# Designing a minibinder for ribonuclease VapC

The target is ribonuclease VapC from an Omnitrophica bacterium.

Target sequence: MSAIVIDASVAVKWFLPEIHAEAAGRVLKSRRKLLAPDLIWAEIGNTLWKKNLRREITLKESHEILQDFLRFPLHICSSKALLNTAWSLAIQHNISVYDSLYLALAIGSDCCLITADRKFYESLRGKAIGKKVVWVEDAK

Starting minibinder: MSDDDDDDDDDDEWDEVFRFLIPRLLSRLVERFASSRKIDIEELKRTFAVVRVLAEDDEELREEVKAVFEDFFAEIERRQQ

Folding the sequences together gives this model.
Amino acid sequence: MSAIVIDASVAVKWFLPEIHAEAAGRVLKSRRKLLAPDLIWAEIGNTLWKKNLRREITLKESHEILQDFLRFPLHICSSKALLNTAWSLAIQHNISVYDSLYLALAIGSDCCLITADRKFYESLRGKAIGKKVVWVEDAK
Amino acid sequence: MSDDDDDDDDDDEWDEVFRFLIPRLLSRLVERFASSRKIDIEELKRTFAVVRVLAEDDEELREEVKAVFEDFFAEIERRQQ
């Protein structure tokens, strides 16, 4: 019934044993409807490319993770449809347009954005809009 | 004569995700363990923590995961020399 927006910082942890991976797993286990802007595909691809470049994962592992991620039942929203709201949020809160696309989707869908990006999360603390952003360890 | 399976299709999608994700995580761990004498214990613990969460409501998967986990730690104990 309830929906959530997830970003790449959370989604990567479903496949890689990084810090907060257990919390990200609980988000996945909740079986909530998962929303994301279409940007998430490029962000996951770039993350896997960087990890392979740094030899943190093999090419085989990166390809398998990419294919596995593409099988997830994500409900994708067009970045074009989100752009006006995202741009306004970016200007208003001095955050990147990329991060603002996730926030715009959460607002438009009347749900929370769950993130494991500490800097992004902290940059919104104390602001009314920050109530839409939930730290991955605090997700229900 | 109506079926009471209004949400079954969504549950089937999630069941499919868990059915492929758990074995993939374990298989990747097995491959790393087989190909390296250096085992990152924190990586191993984090992987099993995730897998336990994903499997916790499925009794058959939970028992399978438990057995794999026990095998890994037994082998690690043998290699700690």

Every structure and outcome here is a computed prediction rather than a measurement.

## 1. L21I/L25I/E31L/A49I

In the starting binder, L21 and L25 lie against target F15, E31 forms a salt bridge with target K60, and A49 meets target E22. Is this variant predicted to bind worse?

Yes, worse, and it finds no reliable position on the target. Isoleucine branches closer to the backbone than leucine and may fit F15 poorly, while E31L removes a charge pair, but no single mutation can be blamed. The start remains the running best.

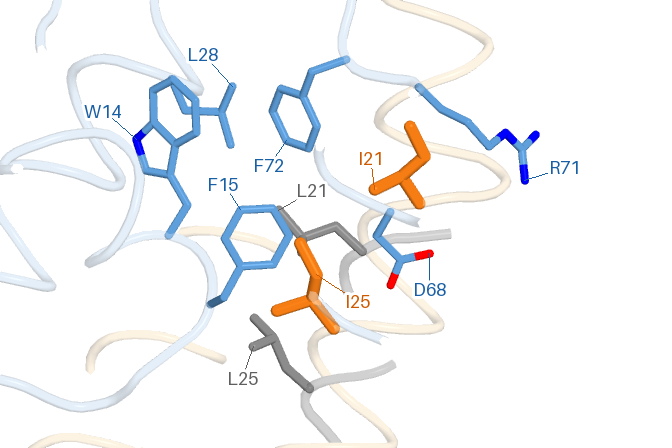
L21I/L25I near target F15, with old side chains in gray, new ones in orange and target residues in blue. Dashes in these pictures mark polar contacts in a single prediction; the text goes by what most predictions agree on, which may be fewer bonds.

## 2. D10E/D15N/R46Y/R52L

Binder D15 pairs with target R31, and binder R46 rests on the target's P17, E18 and I19 loop. Binder D10 and R52 have no lasting partners. Does this variant outperform the running best in predicted binding?

Yes, it outperforms, and all four mutations carry forward. Y46 covers the same loop, N15 hydrogen-bonds to target R31, E10 grazes target M1 and K33, and L52 stays unengaged. A flat ring may suit the loop's proline and isoleucine, though the credit cannot be divided.

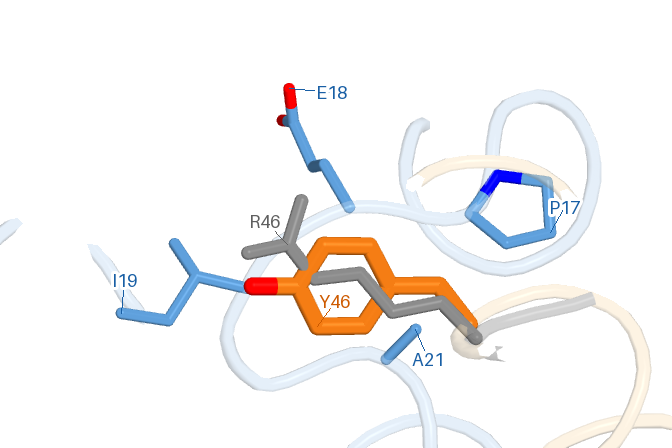
R46Y beside target P17, E18, I19 and A21.

## 3. D4W/L21I/R24N/R28M

Binder R24 forms a salt bridge with target D68. Binder R28 lies along target E61 and I65 and hydrogen-bonds to the backbone of target F15, which binder L21 also touches. Binder D4 has no steady contact. Is this variant a stronger predicted binder?

No, it's far weaker, with no dependable placement. Removing two positive charges that face an acidic helix is a plausible cause, although L21I and D4W may contribute.

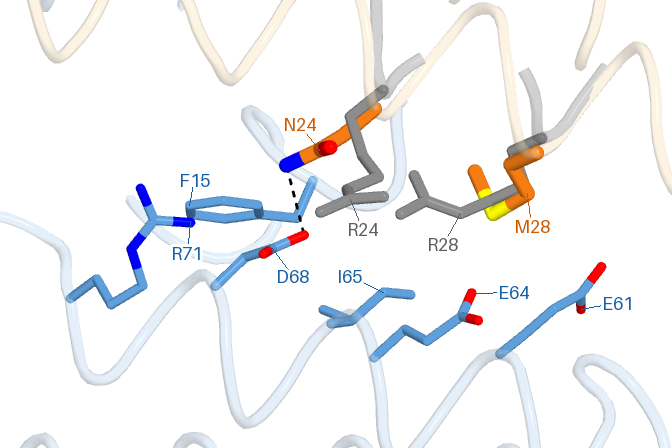
R28M/R24N near target E61, E64, I65 and D68.

## 4. Y46F

Binder Y46 covers target P17, E18 and I19, and this mutation removes only its hydroxyl. Does predicted binding survive Y46F intact?

No, it weakens. F46 touches the same residues, so the contacts don't explain the loss. The hydroxyl may suit the partly polar surroundings of target E18, and tyrosine stays.

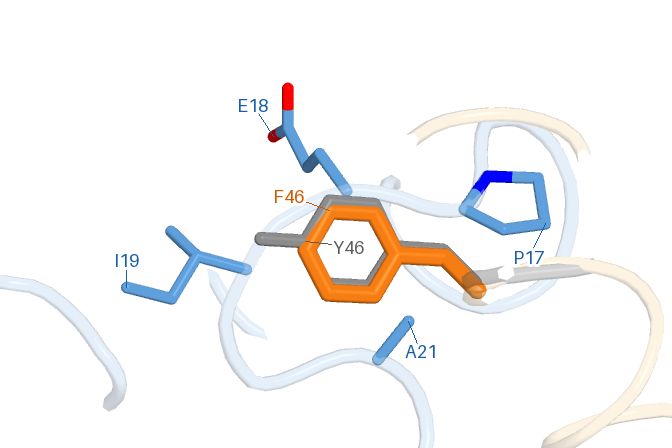
Y46F against target P17, E18 and I19.

## 5. R24Y/E31F

Binder R24 pairs with target D68 but sits near the like-charged target R71. Similarly, binder E31 pairs with target K60 but sits near target E64. Is predicted binding better after R24Y/E31F, or not?

Not. It's much worse, and no convincing complex emerges. The lost salt bridges probably outweigh any relief from repulsion, and the rings may be awkward on such a charged surface.

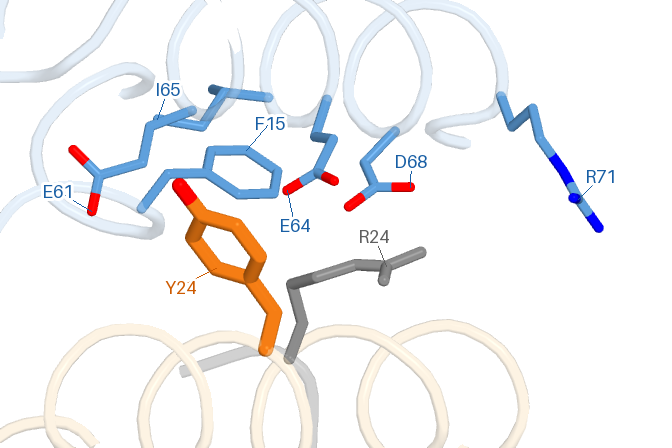
R24Y near target D68 and R71.

## 6. R32N

Binder R32 forms a salt bridge with target E61. Would dropping R32N from the panel mean missing a better predicted binder?

No, it can go, because predicted binding declines. N32 only brushes target E61, and binder R28 loses its hold on target I65 and the F15 backbone. Asparagine seems to lack the reach and charge needed here.

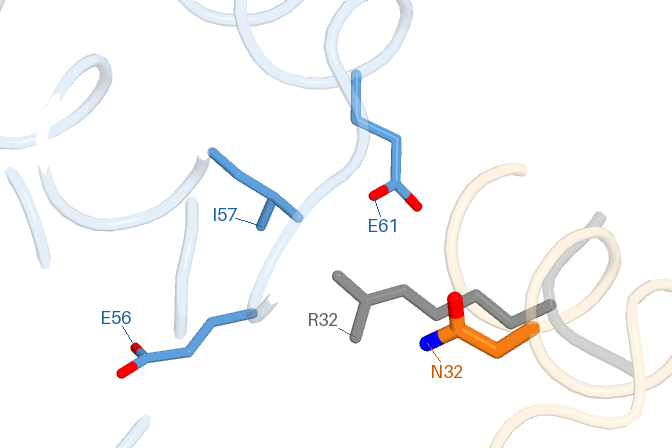
R32N near target E56, I57 and E61.

## 7. V17M/R28E/E31F/D57N

Binder V17 sits against target F72 and P73, while binder R28 meets target F15, E61 and I65. Binder E31 and D57 pair with target K60 and K29, respectively. Is this variant predicted to bind worse?

Yes, far worse, with no trustworthy arrangement of the two chains. R28E puts a negative charge among the target's acids, and two salt bridges lose their binder partners. Any of these changes, or the longer M17, could be responsible.

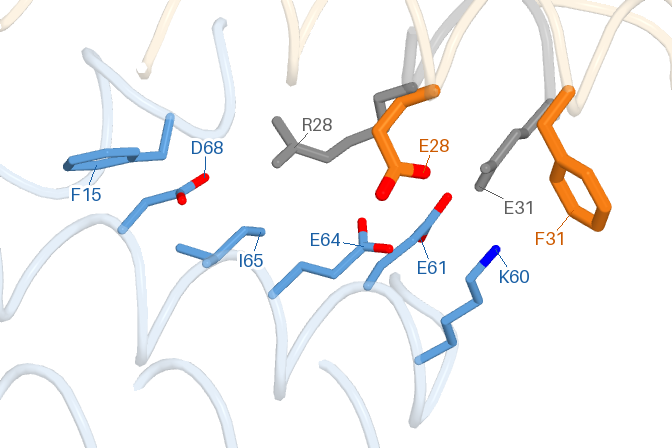
R28E/E31F near target K60, E61, E64 and D68, with the variant laid onto the earlier design's pose.

## 8. D11N/E13P/R32A/T47A

Binder D11 and R32 form salt bridges with target R31 and E61, respectively. Binder E13 touches target P73, and binder T47 touches target P17. Does this variant outperform the running best in predicted binding?

No, it underperforms. A47 still reaches target P17, but N11, P13 and A32 all lose contact. Binder D12 takes over the pairing with target R31, yet that apparently cannot offset the combined losses.

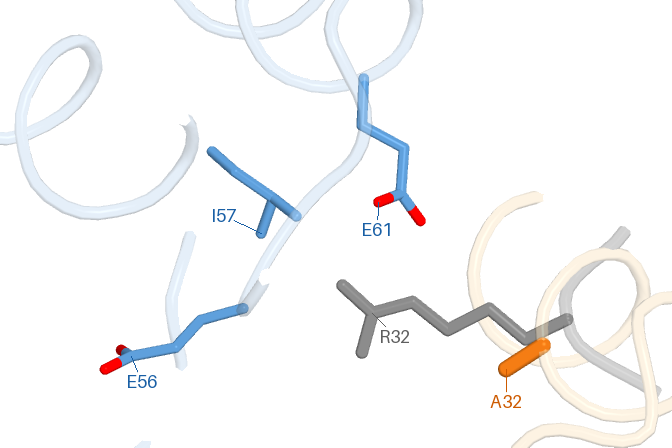
R32A near target E56, I57 and E61.

## 9. E43Q/V50S

Binder E43 has no steady partner in the running best, and binder V50 rests against target P17 and A21. Is the E43Q/V50S variant a stronger predicted binder?

Yes, stronger, and it becomes the running best. Q43 lightly touches target L16 and P17, while S50 keeps contact with P17. Removing a negative charge near target E18 may help, as may a smaller side chain beside the loop, but the two effects are not separated.

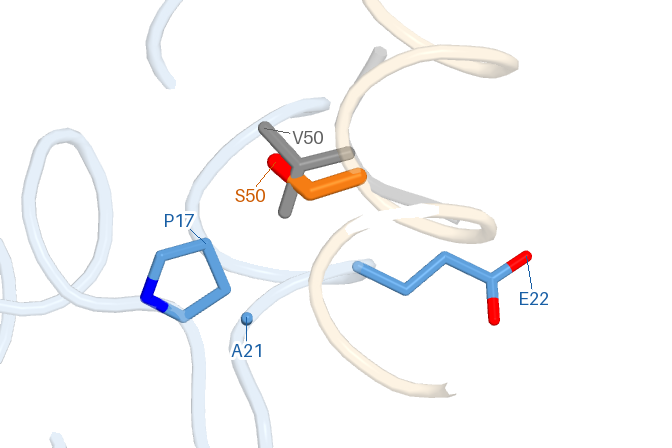
V50S beside target P17, A21 and E22.

## 10. F18Y

Binder F18 lies against target L28 and K29. Does predicted binding survive F18Y intact?

Yes, intact, with about the same result, so the running best keeps F18. Y18 hydrogen-bonds to target K29 but gives up the earlier packing, which suggests a roughly even trade of nonpolar contact for polar.

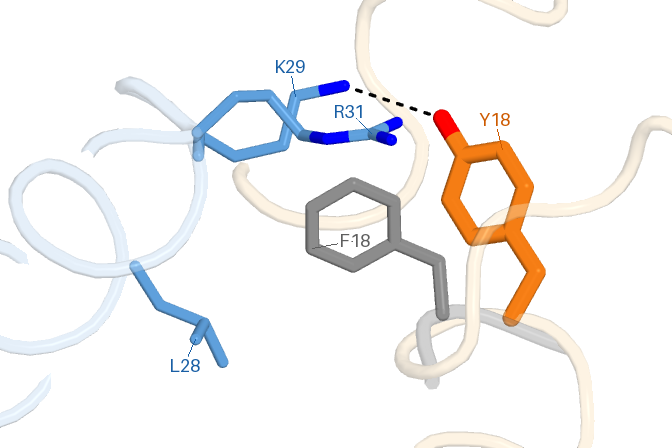
F18Y beside target L28, K29 and R31.

## 11. F20W/Y46R

Binder F20 touches target D68, and binder Y46 covers target P17, E18 and I19. Is predicted binding better after F20W/Y46R, or not?

Not. It's worse. W20 spreads across target D68, R71 and F72. R46 hydrogen-bonds to the target's P17 backbone and touches E18, but leaves I19. The loop may prefer tyrosine's broad face, though tryptophan could also be at fault despite its wider reach.

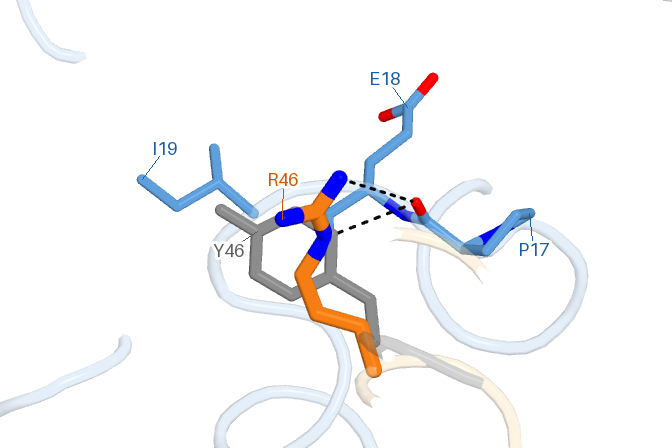
Y46R beside target P17, E18 and I19.

## 12. V17L/F20W/R32A/R37Q

Binder V17 meets target F72 and P73, and binder F20 meets target D68. Binder R32 and R37 both pair with target E61, and R37 also touches target T58. Would dropping this variant mean missing a better predicted binder?

No, predicted binding declines. L17 keeps valine's partners and W20 reaches target F15, D68 and R71, but A32 and Q37 hold nothing. Taking both arginines away from E61 is a likely cost, and the added bulk may be another.

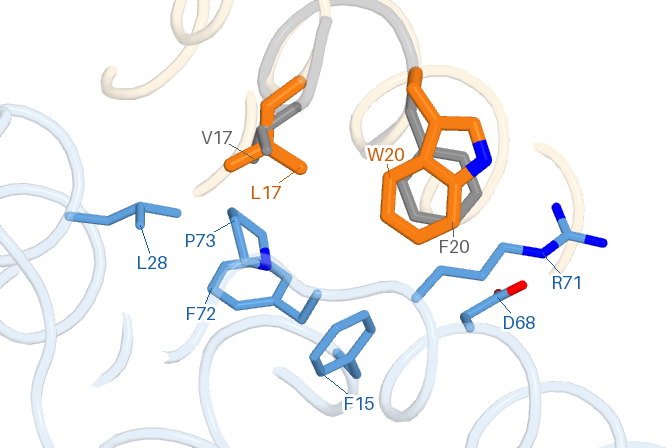
F20W/V17L near target F15, D68, R71, F72 and P73.

## 13. R24K/R32A

Binder R24 both lies against target D68 and pairs with its charge, while binder R32 pairs with target E61. Is the R24K/R32A variant predicted to bind worse?

Yes, worse. K24 preserves the salt bridge without the packing, and A32 loses E61. Either change could account for the decline, so this does not show that lysine itself is unsuitable.

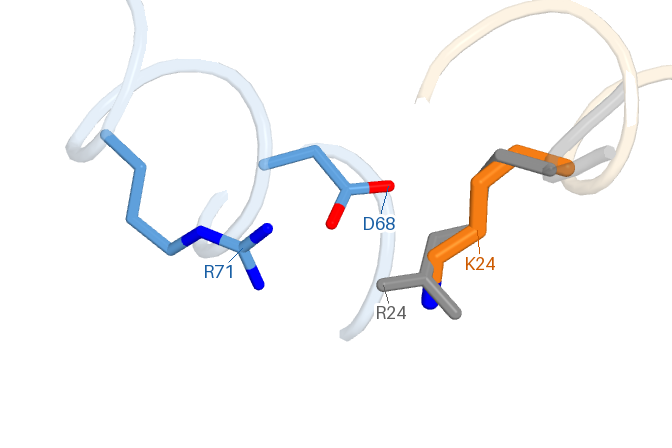
R24K beside target D68 and R71.

## 14. R32A

Here binder R32, the partner of target E61, changes alone. Does the R32A variant outperform the running best in predicted binding?

No, it underperforms. The salt bridge disappears, and a new hydrogen bond from binder Q43 to the target's P17 backbone does not make up for it. Together with R32N, this argues for a long, positive side chain here, and it may partly explain designs 8, 12 and 13.

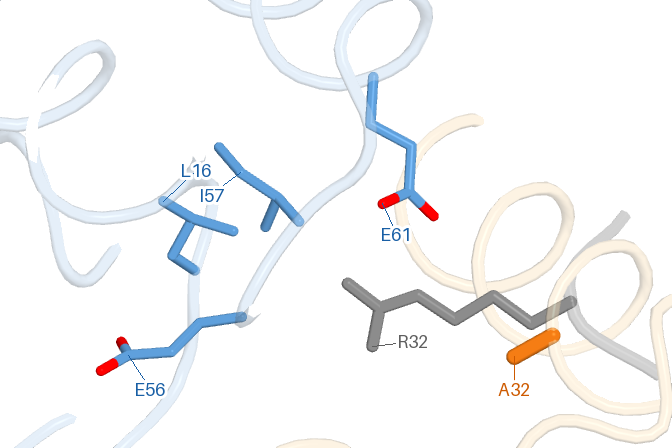
R32A near target L16, E56, I57 and E61.

## 15. T47A

Binder T47 rests against target P17. Is the T47A variant a stronger predicted binder?

Yes, stronger, and it becomes the running best. A47 only skims the proline, but binder Q43 settles against it, and salt bridges form from binder E16 to target R71 and from binder R28 to target E64. Alanine is small and favors helices, so it may let the binder seat differently. The same mutation was in design 8, where its companions may have masked a benefit.

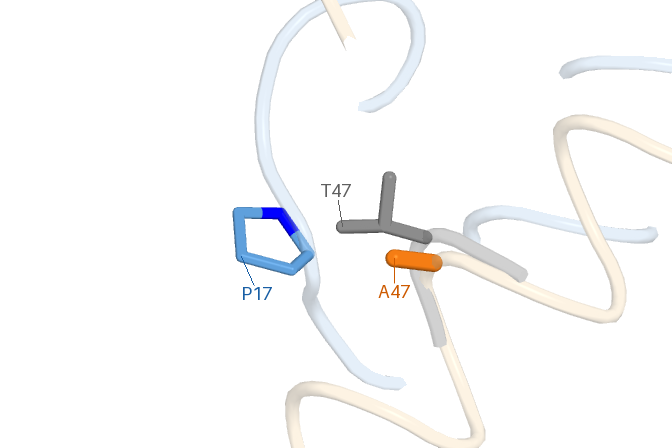
T47A beside target P17.

## 16. E13V/A49L

Binder E13 touches target P73, and binder A49 touches target E22. Does predicted binding survive E13V/A49L intact?

No, it weakens greatly. Both new residues keep those partners, and binder D57 gains a salt bridge with target R31, but binder E16 loses target R71. Leucine may be too bulky and nonpolar beside E22, or valine may unsettle the start of the binder's first helix.

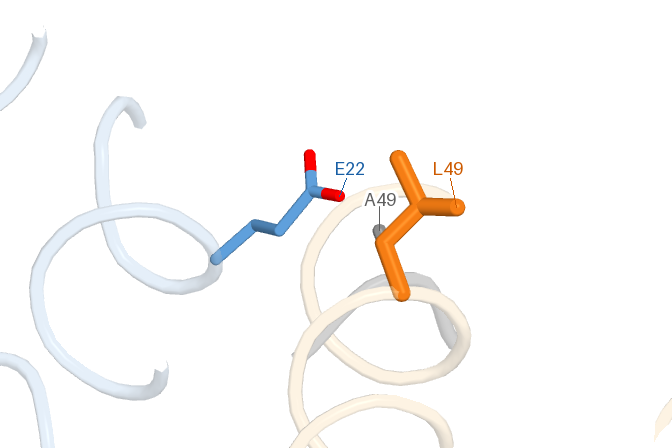
A49L beside target E22.

## 17. R37H/Y46I/A49Y/S50M

Binder R37 holds target T58 and E61. On the binder's second helix, Y46 covers target P17, E18 and I19, A49 meets target E22, and S50 meets target A21. Is predicted binding better after these mutations, or not?

Not. It's far worse. H37 makes no steady contact, I46 loses target I19, and binder E16 again parts from target R71. Y49 still touches target E22, and M50 extends to target L16 and P17. These larger residues may crowd the helix, though the lost contacts could matter as much.

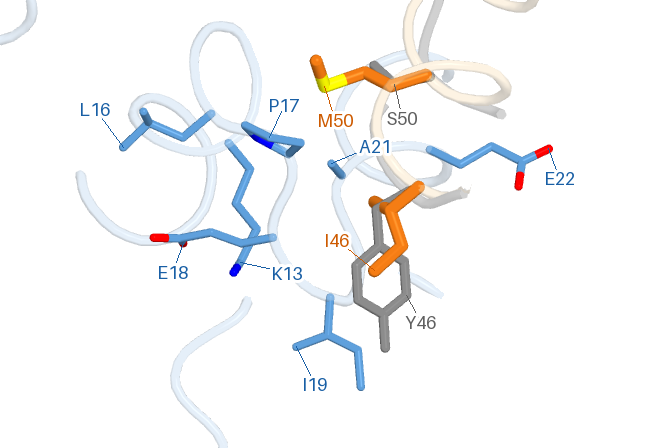
S50M/Y46I near target L16, P17, E18, I19 and A21.

## 18. V17L

Binder V17 sits against target F72, and leucine adds one carbon. Would dropping V17L mean missing a better predicted binder?

No, predicted binding declines sharply. L17 touches both target F72 and P73, but binder E13 loses target P73, binder E16 loses target R71, and binder R28 stops lying against target E61. Despite some new contacts elsewhere, the longer side chain seems to nudge the helix out of its favored position.

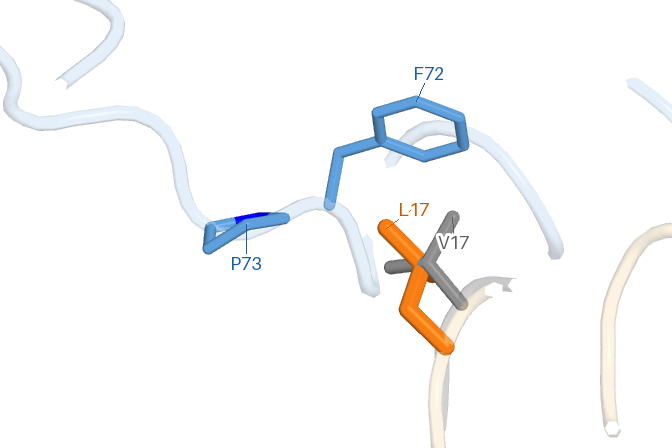
V17L against target F72 and P73.

## 19. V17L/F18Y

Binder V17 touches target F72, and binder F18 lies along target L28, K29 and R31. Is the V17L/F18Y variant predicted to bind worse?

Yes, far worse. L17 reaches target L28, F72 and P73, while Y18 touches target L28 and K29 and hydrogen-bonds to the L28 backbone. However, binder E13 and W14 both leave target P73, and binder E16 loses target R71. V17L is the likelier cause, since it was costly alone, whereas F18Y was neutral in an earlier background.

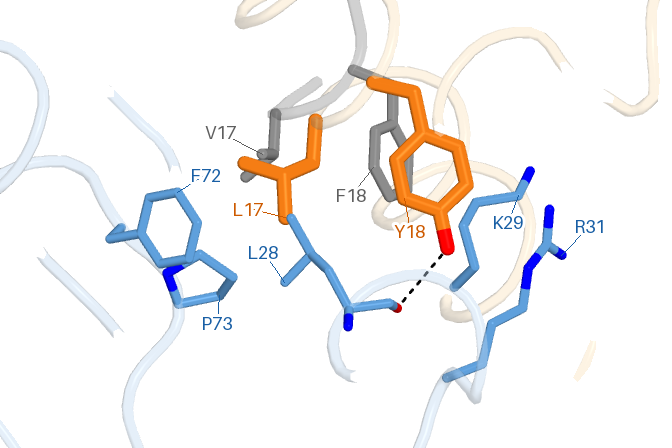
F18Y/V17L near target L28, K29, R31, F72 and P73.

## What this target wants

The overall best is design 15, carrying D10E/D15N/E43Q/R46Y/T47A/V50S/R52L. It is predicted to bind far better than the start, with a confidently modelled interface.

Final sequence: MSDDDDDDDEDDEWNEVFRFLIPRLLSRLVERFASSRKIDIEQLKYAFASVLVLAEDDEELREEVKAVFEDFFAEIERRQQ

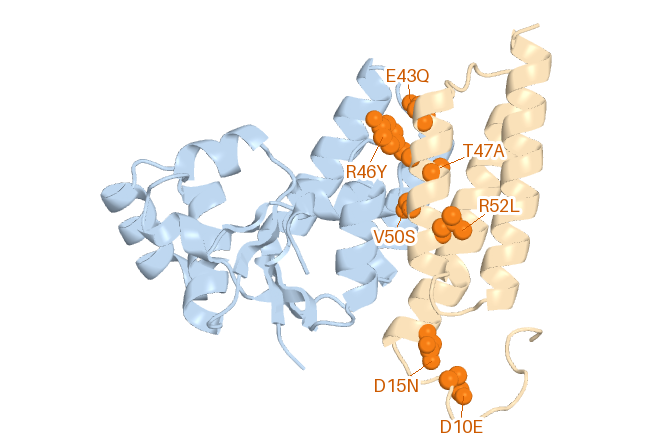
The whole final complex, with the target in pale blue, the binder in pale orange and side chains that differ from the start as orange spheres.

The predictions favor a closely fitted nonpolar face on the binder's first helix. Binder W14 and F18 cover the area around target L28 and R31, L21 and L25 meet target F15, and V17 meets target F72. Binder position 17 prefers valine to leucine, while position 18 tolerates tyrosine.

They also favor complementary charges. Binder R24, R28, R32 and R37 face the target's acidic E61, E64 and D68, with the clearest evidence for R32. Binder E16, E31 and D57 pair with target R71, K60 and K29, respectively.

On the binder's second helix, the predictions favor tyrosine at 46 over the target's P17 to I19 loop, and alanine at 47. The best design also has neutral Q43 and small A49 and S50, although those positions were only changed in combination.

The changes to avoid are removing the arginines that face the target's acids and adding bulk merely to touch more of the target. Every design that enlarged binder position 17, 20 or 49 was predicted to bind worse, even when the new side chain reached more target residues.